# Reading a Designed Interface on a Flavin Reductase-Like Domain

The target is a flavin reductase like domain-containing protein from Pseudomonadota; the binder is a 94-residue minibinder. No binding has been measured for anything described here: the structures and the outcomes alike are computed.

Target sequence: MGSFATGVTIVTTMTDRGPLGMTVNSFTSVSLDPPLVLWSPARKSARFPAFEAANHFAVHILSADQRKLADMFSNSGFEAFDDLEYTRGIGDVPLLNDCTARFECSHAAGHDGGDHLIVVGEVLRISACDKPSLLFYRGEFTGFS

Starting binder sequence: GYISDKELDKLKEKVKKRLKKYLEEQGYKDVDIDVKFKQDGNILTVTVTIKFGDKLLVIITVTVPIDTDDEEEIFVEIMEKVMPKLKAILQAMQ

The predicted pose of the binder on its target:
Amino acid sequence: MGSFATGVTIVTTMTDRGPLGMTVNSFTSVSLDPPLVLWSPARKSARFPAFEAANHFAVHILSADQRKLADMFSNSGFEAFDDLEYTRGIGDVPLLNDCTARFECSHAAGHDGGDHLIVVGEVLRISACDKPSLLFYRGEFTGFS
Amino acid sequence: GYISDKELDKLKEKVKKRLKKYLEEQGYKDVDIDVKFKQDGNILTVTVTIKFGDKLLVIITVTVPIDTDDEEEIFVEIMEKVMPKLKAILQAMQ
Repeated sequence: MGSFATGVTIVTTMTDRGPLGMTVNSFTSVSLDPPLVLWSPARKSARFPAFEAANHFAVHILSADQRKLADMFSNSGFEAFDDLEYTRGIGDVPLLNDCTARFECSHAAGHDGGDHLIVVGEVLRISACDKPSLLFYRGEFTGFS
Repeated sequence: GYISDKELDKLKEKVKKRLKKYLEEQGYKDVDIDVKFKQDGNILTVTVTIKFGDKLLVIITVTVPIDTDDEEEIFVEIMEKVMPKLKAILQAMQ
């Protein structure tokens, strides 16, 4: 039951209060033509209103050496950026460096998923590198290459 | 190791040609491919940019060691790192 590994991601957006991020372990491709992805923020999250309102967002597939980053954005969405270097991408979205893959998206749709919203994004730019992914397996972080 | 600009230009064209052939075989039309190199000591950073039509931009960055002056060996190492990432991206996006 707990033998499935899942990729660890951080979803980011820019808000009136500054950059915001959220560690999640859900992310699914949907289509290549048009290029669509989805992720599902929980409605009870304090960060939900910002991600529901976001016109652009970026999904970061973390590298195996980015466990600290995953922990930071699990506990805090705004304060995690206080001492973190980032660049700005499409839609002024904060981009995290050194991840194994990054999907810059525009908001395409939101669908009711019960206690979650299913956010569909249209992918505008994919950036990838040859670093191994950070995985979440049996309740723990690990690396897989 | 060091690779001259002229040798990098030849390597760039080989990488572009192989990637374009692969993408055409997979049914993708109207792709633009750019390849850029950055040498830093004995490390060659390779950035491949693939534009699919007017909508999707894919950027793959890999590093390979410059531990040989055999351009064919360097080309093979580049493709061994780039192709799995490209295949994974295409497979994920279907």

## The site

The target offers a strand running from E122 to C129, with D130 just beyond it. Beside it lies a mostly greasy surface that includes F27, L32, P35, V37 and F103. Charge sits at the edges, on D33, E122, R125 and D130.

The starting binder lays its strand 3 (L56 to T63) along the target's strand, backbone to backbone, bonding with L124, I126, A128 and D130. Its helix 2 covers the neighboring surface: K81 forms a salt bridge with D130, I89 meets I126, and M93 sits over L32, P35 and V37. In each candidate below, substitutions are made in the best design so far, which at first is this starting binder.

## Strand 3 and its surroundings

Relative to the best design so far, is the variant with K55R and T61I, both in strand 3, a tighter or a looser binder of the target?

Prediction: Looser, so the starting binder remains the reference. K55 only grazes V123 and L124, while R55 gains a salt bridge with the target's E122. I61 keeps the backbone bond with A128 but loses the one with D130. Perhaps a bulkier, greasier side chain suits position 61 poorly, but the pair can't be separated.

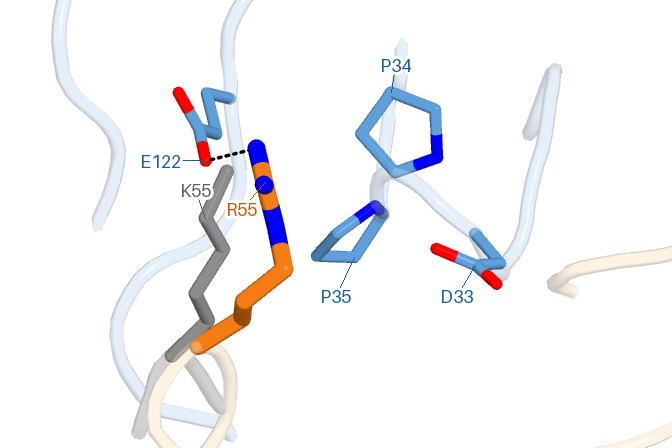
Close-up of K55R, with the target's D33, P35 and E122 among the residues drawn. Each close-up shows one of several predicted models, with close polar atoms joined by dashes; the text counts only contacts that most of the models share.

Do L56T, in strand 3, and K85H, in helix 2, together bring about stronger binding than that of the best design so far?

Prediction: No, binding weakens greatly, and the reference is unchanged. L56 rests against P35, V123 and I126; K85's side chain hydrogen-bonds to T100 and to the backbone of C129. The model is too unsure of the new complex for its contacts to be read. One inference is that threonine, smaller and more polar than leucine, serves a greasy patch badly; the part played by K85H stays unknown.

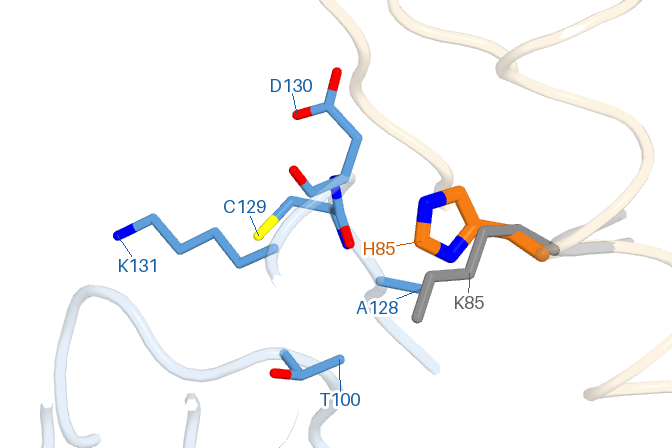
Close-up of K85H, with the target's T100, C129 and D130 among the residues drawn.

Is the pairing of L56F and T61Y, both in strand 3, something I'd regret ordering, binding-wise?

Prediction: Probably; binding is expected to get worse, and the starting binder stays in place. F56 still covers P35 and I126, but exchanges V123 for L124. Y61 keeps both backbone bonds and adds contact with C129. Nothing in these contacts explains the loss. Perhaps the added aromatic bulk fits poorly at one position or both.

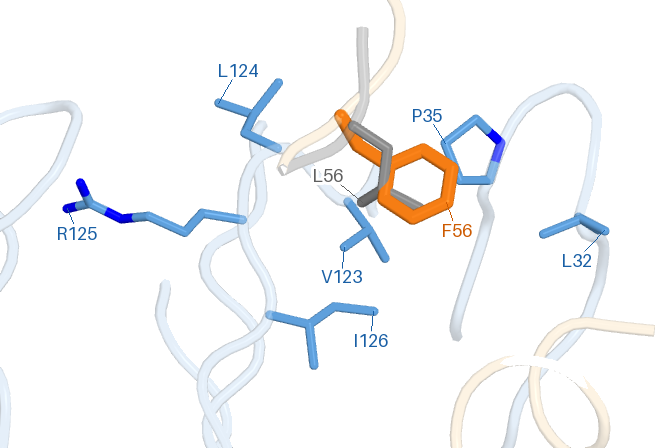
Close-up of L56F, with the target's P35, V123, L124 and I126 among the residues drawn.

Might the variant with Y28K, in a loop, and L56E, in strand 3, be expected to bind the target more poorly?

Prediction: Yes, much poorer binding is expected, and the reference stands. Y28 loses its place against L32, since K28 finds no lasting partner. E56 leaves the greasy patch and merely brushes L124 and R125. Nearby, L57 loses its backbone bond with L124, and K85 its bond to T100. A likely reason is that both substitutions put charge where the target is greasy, though their shares can't be told apart.

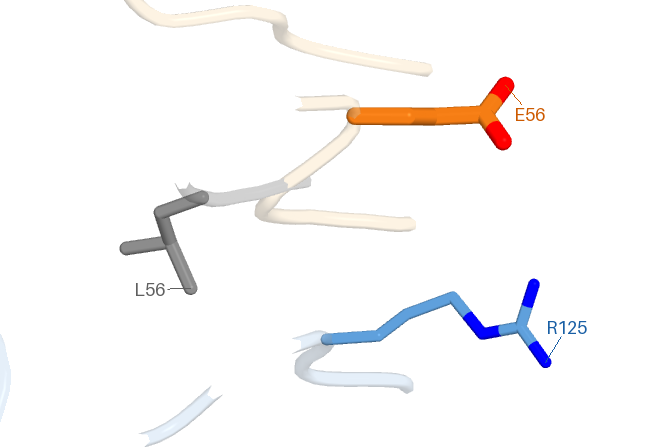
Close-up of L56E beside the target's R125, with the old binder laid onto the new pose.

Relative to the best design so far, is the variant with T61I and T63N, two positions apart in strand 3, a tighter or a looser binder?

Prediction: Looser, and the starting binder is kept. N63 holds the same backbone bond to D130 as T63 did. I61 again keeps A128 and gives up D130. The result fits the idea that isoleucine is unwelcome at 61, but T63N could also contribute.

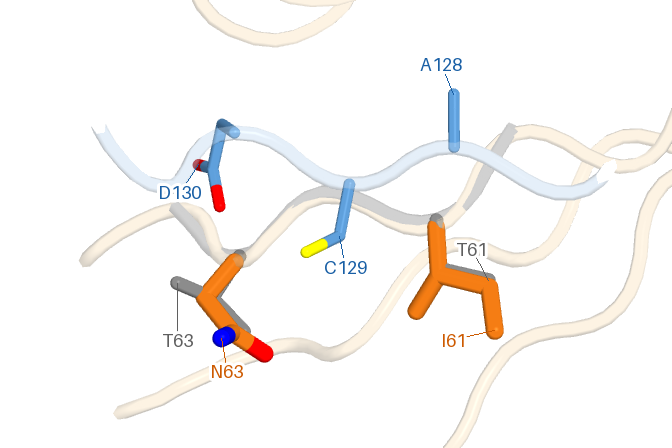
Close-up of T61I and T63N, with the target's A128, C129 and D130.

Do V58F and T61I, both in strand 3, bring about stronger binding than that of the best design so far?

Prediction: No, binding weakens by a large margin; nothing is carried forward. F58 still sits on I126, as V58 did, and I61 keeps only its bond with A128. I59 even gains contact with S127. Changes this small don't account for so large a drop, and the pair leaves open which substitution matters more.

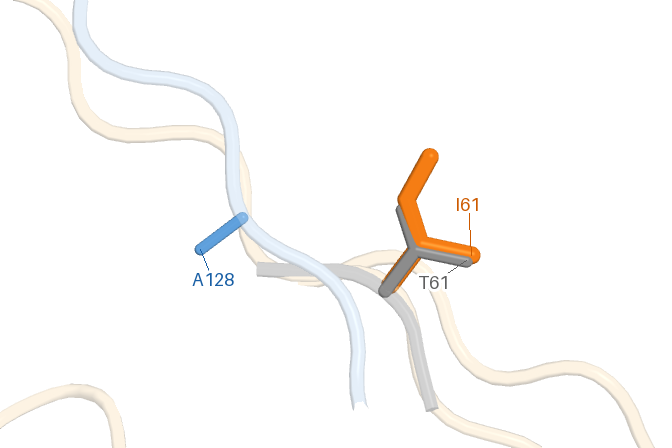
Close-up of T61I beside the target's A128.

## Strand 3 with helix 2

Is the pairing of L57E, in strand 3, and K85L, in helix 2, something I'd regret ordering, binding-wise?

Prediction: No, it is expected to improve binding, and this variant becomes the best design so far. E57 keeps the backbone bonds with L124 and I126, and replaces leucine's packing against R125 with a salt bridge. L85 gives up K85's hydrogen bonds and lies against C129 and D130 instead. Opposite charges at 57 and R125 offer a sensible reason, but K85L may share the credit.

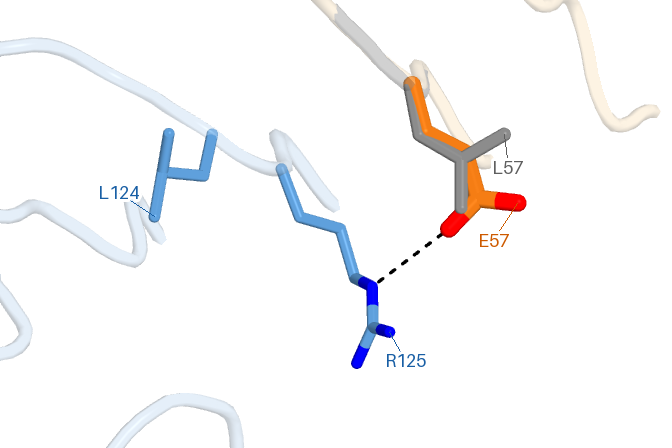
Close-up of L57E, with the target's L124 and R125.

Might the variant with I59E, in strand 3, and A88D, in helix 2, be expected to bind the target more poorly?

Prediction: Yes, poorer binding is expected, so the design with E57 and L85 stays. E59 keeps its backbone bonds with I126 and A128 and its contact with S127, but no longer covers R125. Position 88 has no steady target contact before or after. Losing isoleucine's greasy surface is a plausible cause, though A88D isn't cleared.

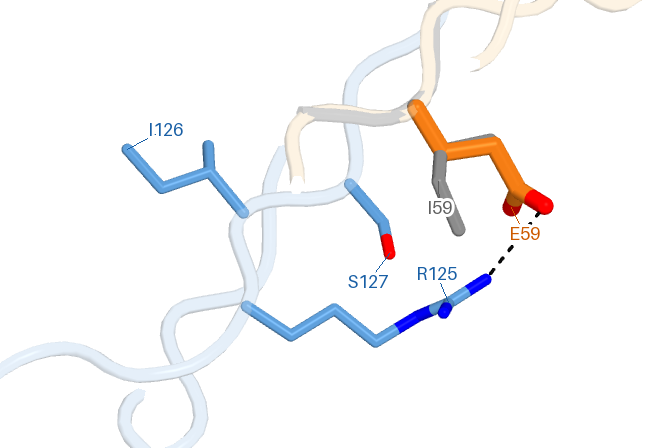
Close-up of I59E, with the target's R125, I126 and S127.

Relative to the best design so far, is the variant with L11I, in helix 1, and M93L, in helix 2, a tighter or a looser binder?

Prediction: Neither; its affinity should match the reference, which is retained. L93 repeats what M93 does, with backbone bonds to L32 and packing against L32, P35 and I126. Position 11 doesn't touch the target. The likely reason is that leucine and methionine are both greasy and similar in size.

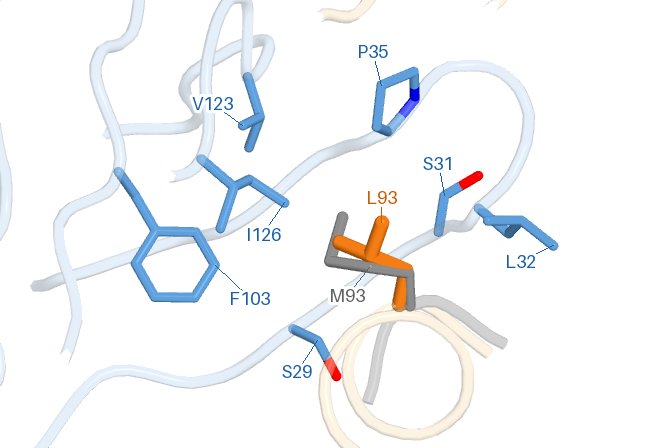
Close-up of M93L, with the target's L32, P35 and I126 among the residues drawn.

Do E57R and I59S, both in strand 3, bring about stronger binding than that of the best design so far?

Prediction: No, binding weakens, and E57 and I59 stay. R57 keeps its backbone bonds but brings a positive charge up to the target's R125, where E57 had a salt bridge. S59 also keeps its backbone bonds, yet loses the packing on R125 and S127. Like charges probably hurt at 57, although the smaller, polar serine may do harm too.

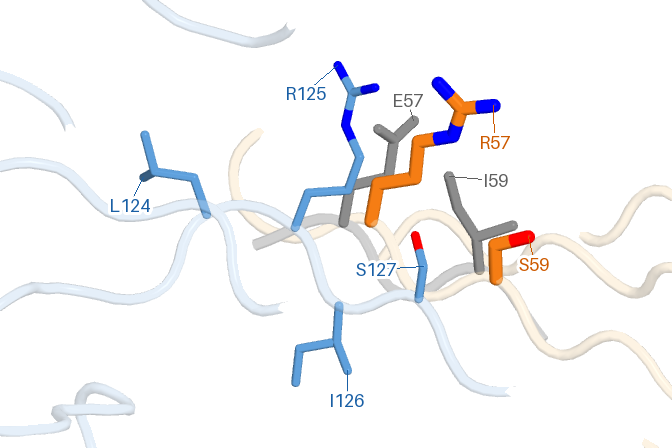
Close-up of E57R and I59S, with the target's L124, R125, I126 and S127.

Is the pairing of V58F, in strand 3, and A88G, in helix 2, something I'd regret ordering, binding-wise?

Prediction: Not really; binding should be unchanged, and the reference is too. F58 covers I126 just as V58 does, while L56 lets go of that same residue. Position 88 still has no steady partner. Both valine and phenylalanine are greasy, which may be all that I126 asks for here.

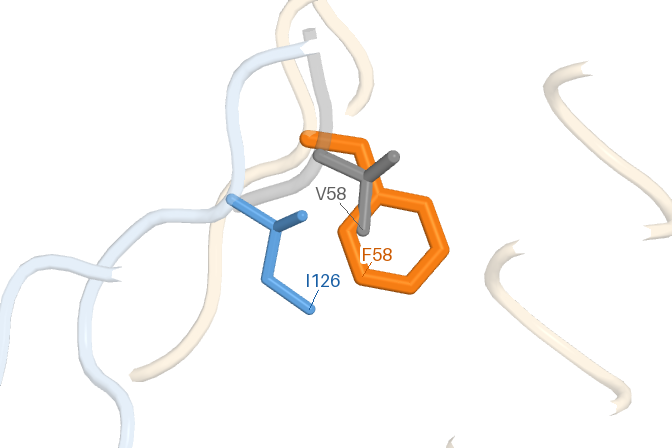
Close-up of V58F beside the target's I126.

## Helix 1, strand 3 and helix 2

Might the variant with K6R and E24K, both in helix 1, be expected to bind the target more poorly?

Prediction: No; binding should be similar, and the best design so far is not replaced. Neither position has a steady target contact before or after. That probably explains why even a reversal of charge at 24 changes so little.

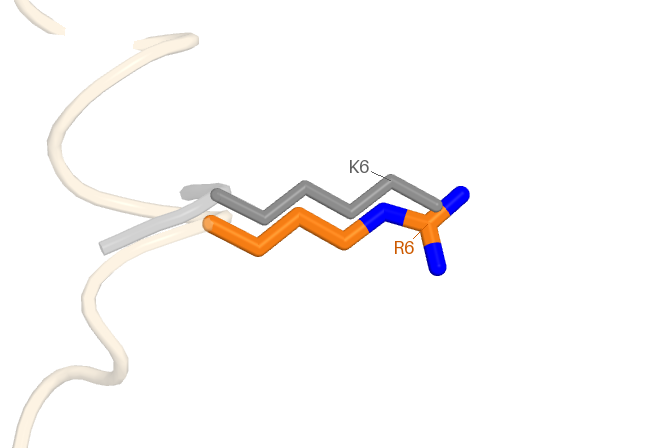
Close-up of K6R, with no target residue close enough to be drawn.

Relative to the best design so far, is the variant with L56F and T61I, both in strand 3, a tighter or a looser binder?

Prediction: Looser, and L56 and T61 are retained. F56 gains L124 but loses P35; I61 loses its bond with D130. The damage spreads: Y28 leaves L32, V58 leaves I126, and T63 drops its backbone bond to D130. Extra bulk may disturb the strand's fit, but the two substitutions can't be told apart.

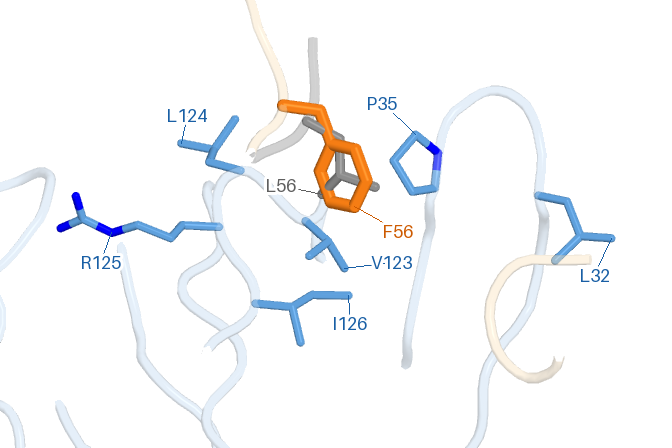
Close-up of L56F, with the target's P35, V123, L124 and I126 among the residues drawn.

Do V31T, in strand 1, and M93L, in helix 2, bring about stronger binding than that of the best design so far?

Prediction: No; binding matches the reference, which stays. L93 again reproduces every contact of M93, and position 31 has none to lose. Swapping one greasy side chain for another of similar size again seems harmless.

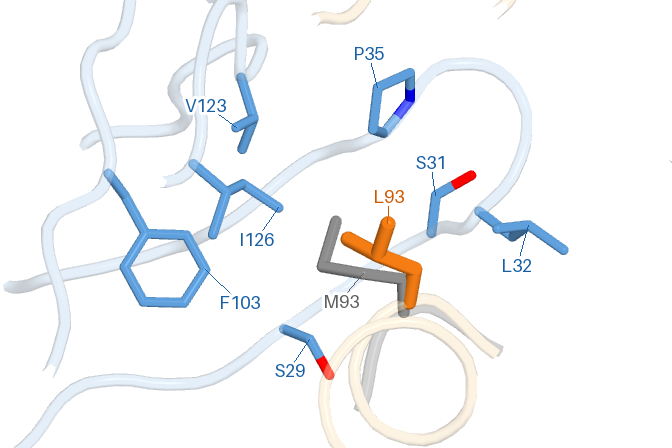
Close-up of M93L, with the target's L32, P35 and I126 among the residues drawn.

Is the pairing of Q91W and M93L, both in helix 2, something I'd regret ordering, binding-wise?

Prediction: Probably; binding is expected to get worse, and the reference holds. L93 keeps L32 and I126 but loses P35. W91, like Q91, has no steady target contact. Since M93L is harmless in two other pairs, suspicion falls on the large tryptophan, though the contacts don't show how it would do harm.

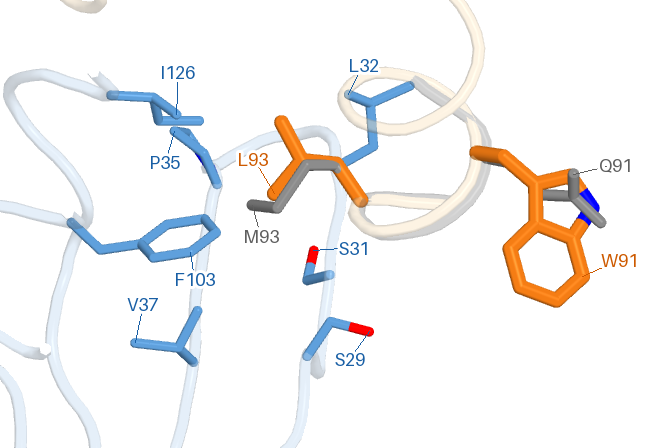
Close-up of M93L and Q91W, with the target's L32, P35 and I126 among the residues drawn.

Might the variant with K55R, in strand 3, and A92F, in helix 2, be expected to bind the target more poorly?

Prediction: No; it should bind better, and it becomes the best design so far. R55 forms a salt bridge with D33 and lies against P35, where K55 made only slight contact with V123 and L124. F92 keeps the backbone bond to S29 and reaches F27, T28, S29 and F103. L56 gains L124, while Y28 loses L32 and I59 loses S127. An aromatic ring among greasy neighbors is a likely benefit, but R55 may share it.

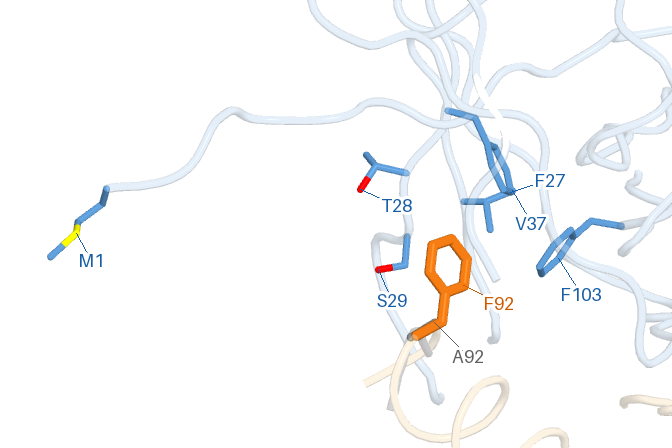
Close-up of A92F, with the target's F27, T28, S29 and F103 among the residues drawn.

The last variant is the best overall. It carries K55R, L57E, K85L and A92F, and is predicted to bind far better than the starting binder, with a confidently modelled interface.

Final binder sequence: GYISDKELDKLKEKVKKRLKKYLEEQGYKDVDIDVKFKQDGNILTVTVTIKFGDRLEVIITVTVPIDTDDEEEIFVEIMEKVMPLLKAILQFMQ

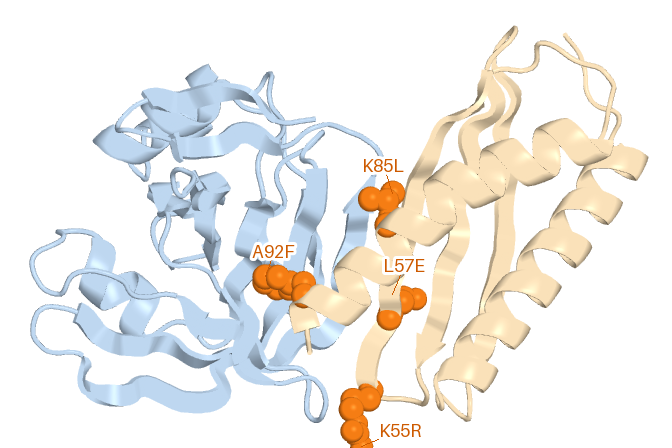
The whole final complex, target pale blue and binder pale orange, with the side chains that differ from the start as orange spheres.

## What this target wants from a binder

The predictions favor a strand paired with the target's L124 to A128, its side chains matched to what each one faces. Position 56 wants leucine against V123, L124 and I126: threonine, glutamate and phenylalanine all appear in weaker variants, though never alone. Position 57 favors an acid facing R125, and arginine there is best avoided. Position 58 needs something greasy for I126; phenylalanine is tolerated in one pair but not in another. Position 59 favors isoleucine over glutamate or serine. Threonine looks safest at 61, since every variant with isoleucine or tyrosine there does worse, always alongside a second substitution.

On helix 2, the predictions favor leucine at 85 and phenylalanine at 92, beside F27 and F103, while 93 accepts methionine or leucine. Arginine at 55 can pair with D33, but it also appears in a weaker variant, so its value depends on context. K81, facing D130, and I89, on I126, are never varied; keeping them is the cautious choice.

Away from the contacts, small changes matter little, but a bulky tryptophan at 91 is a risk. Above all, avoid placing charge against the greasy patch, or a positive charge beside R125.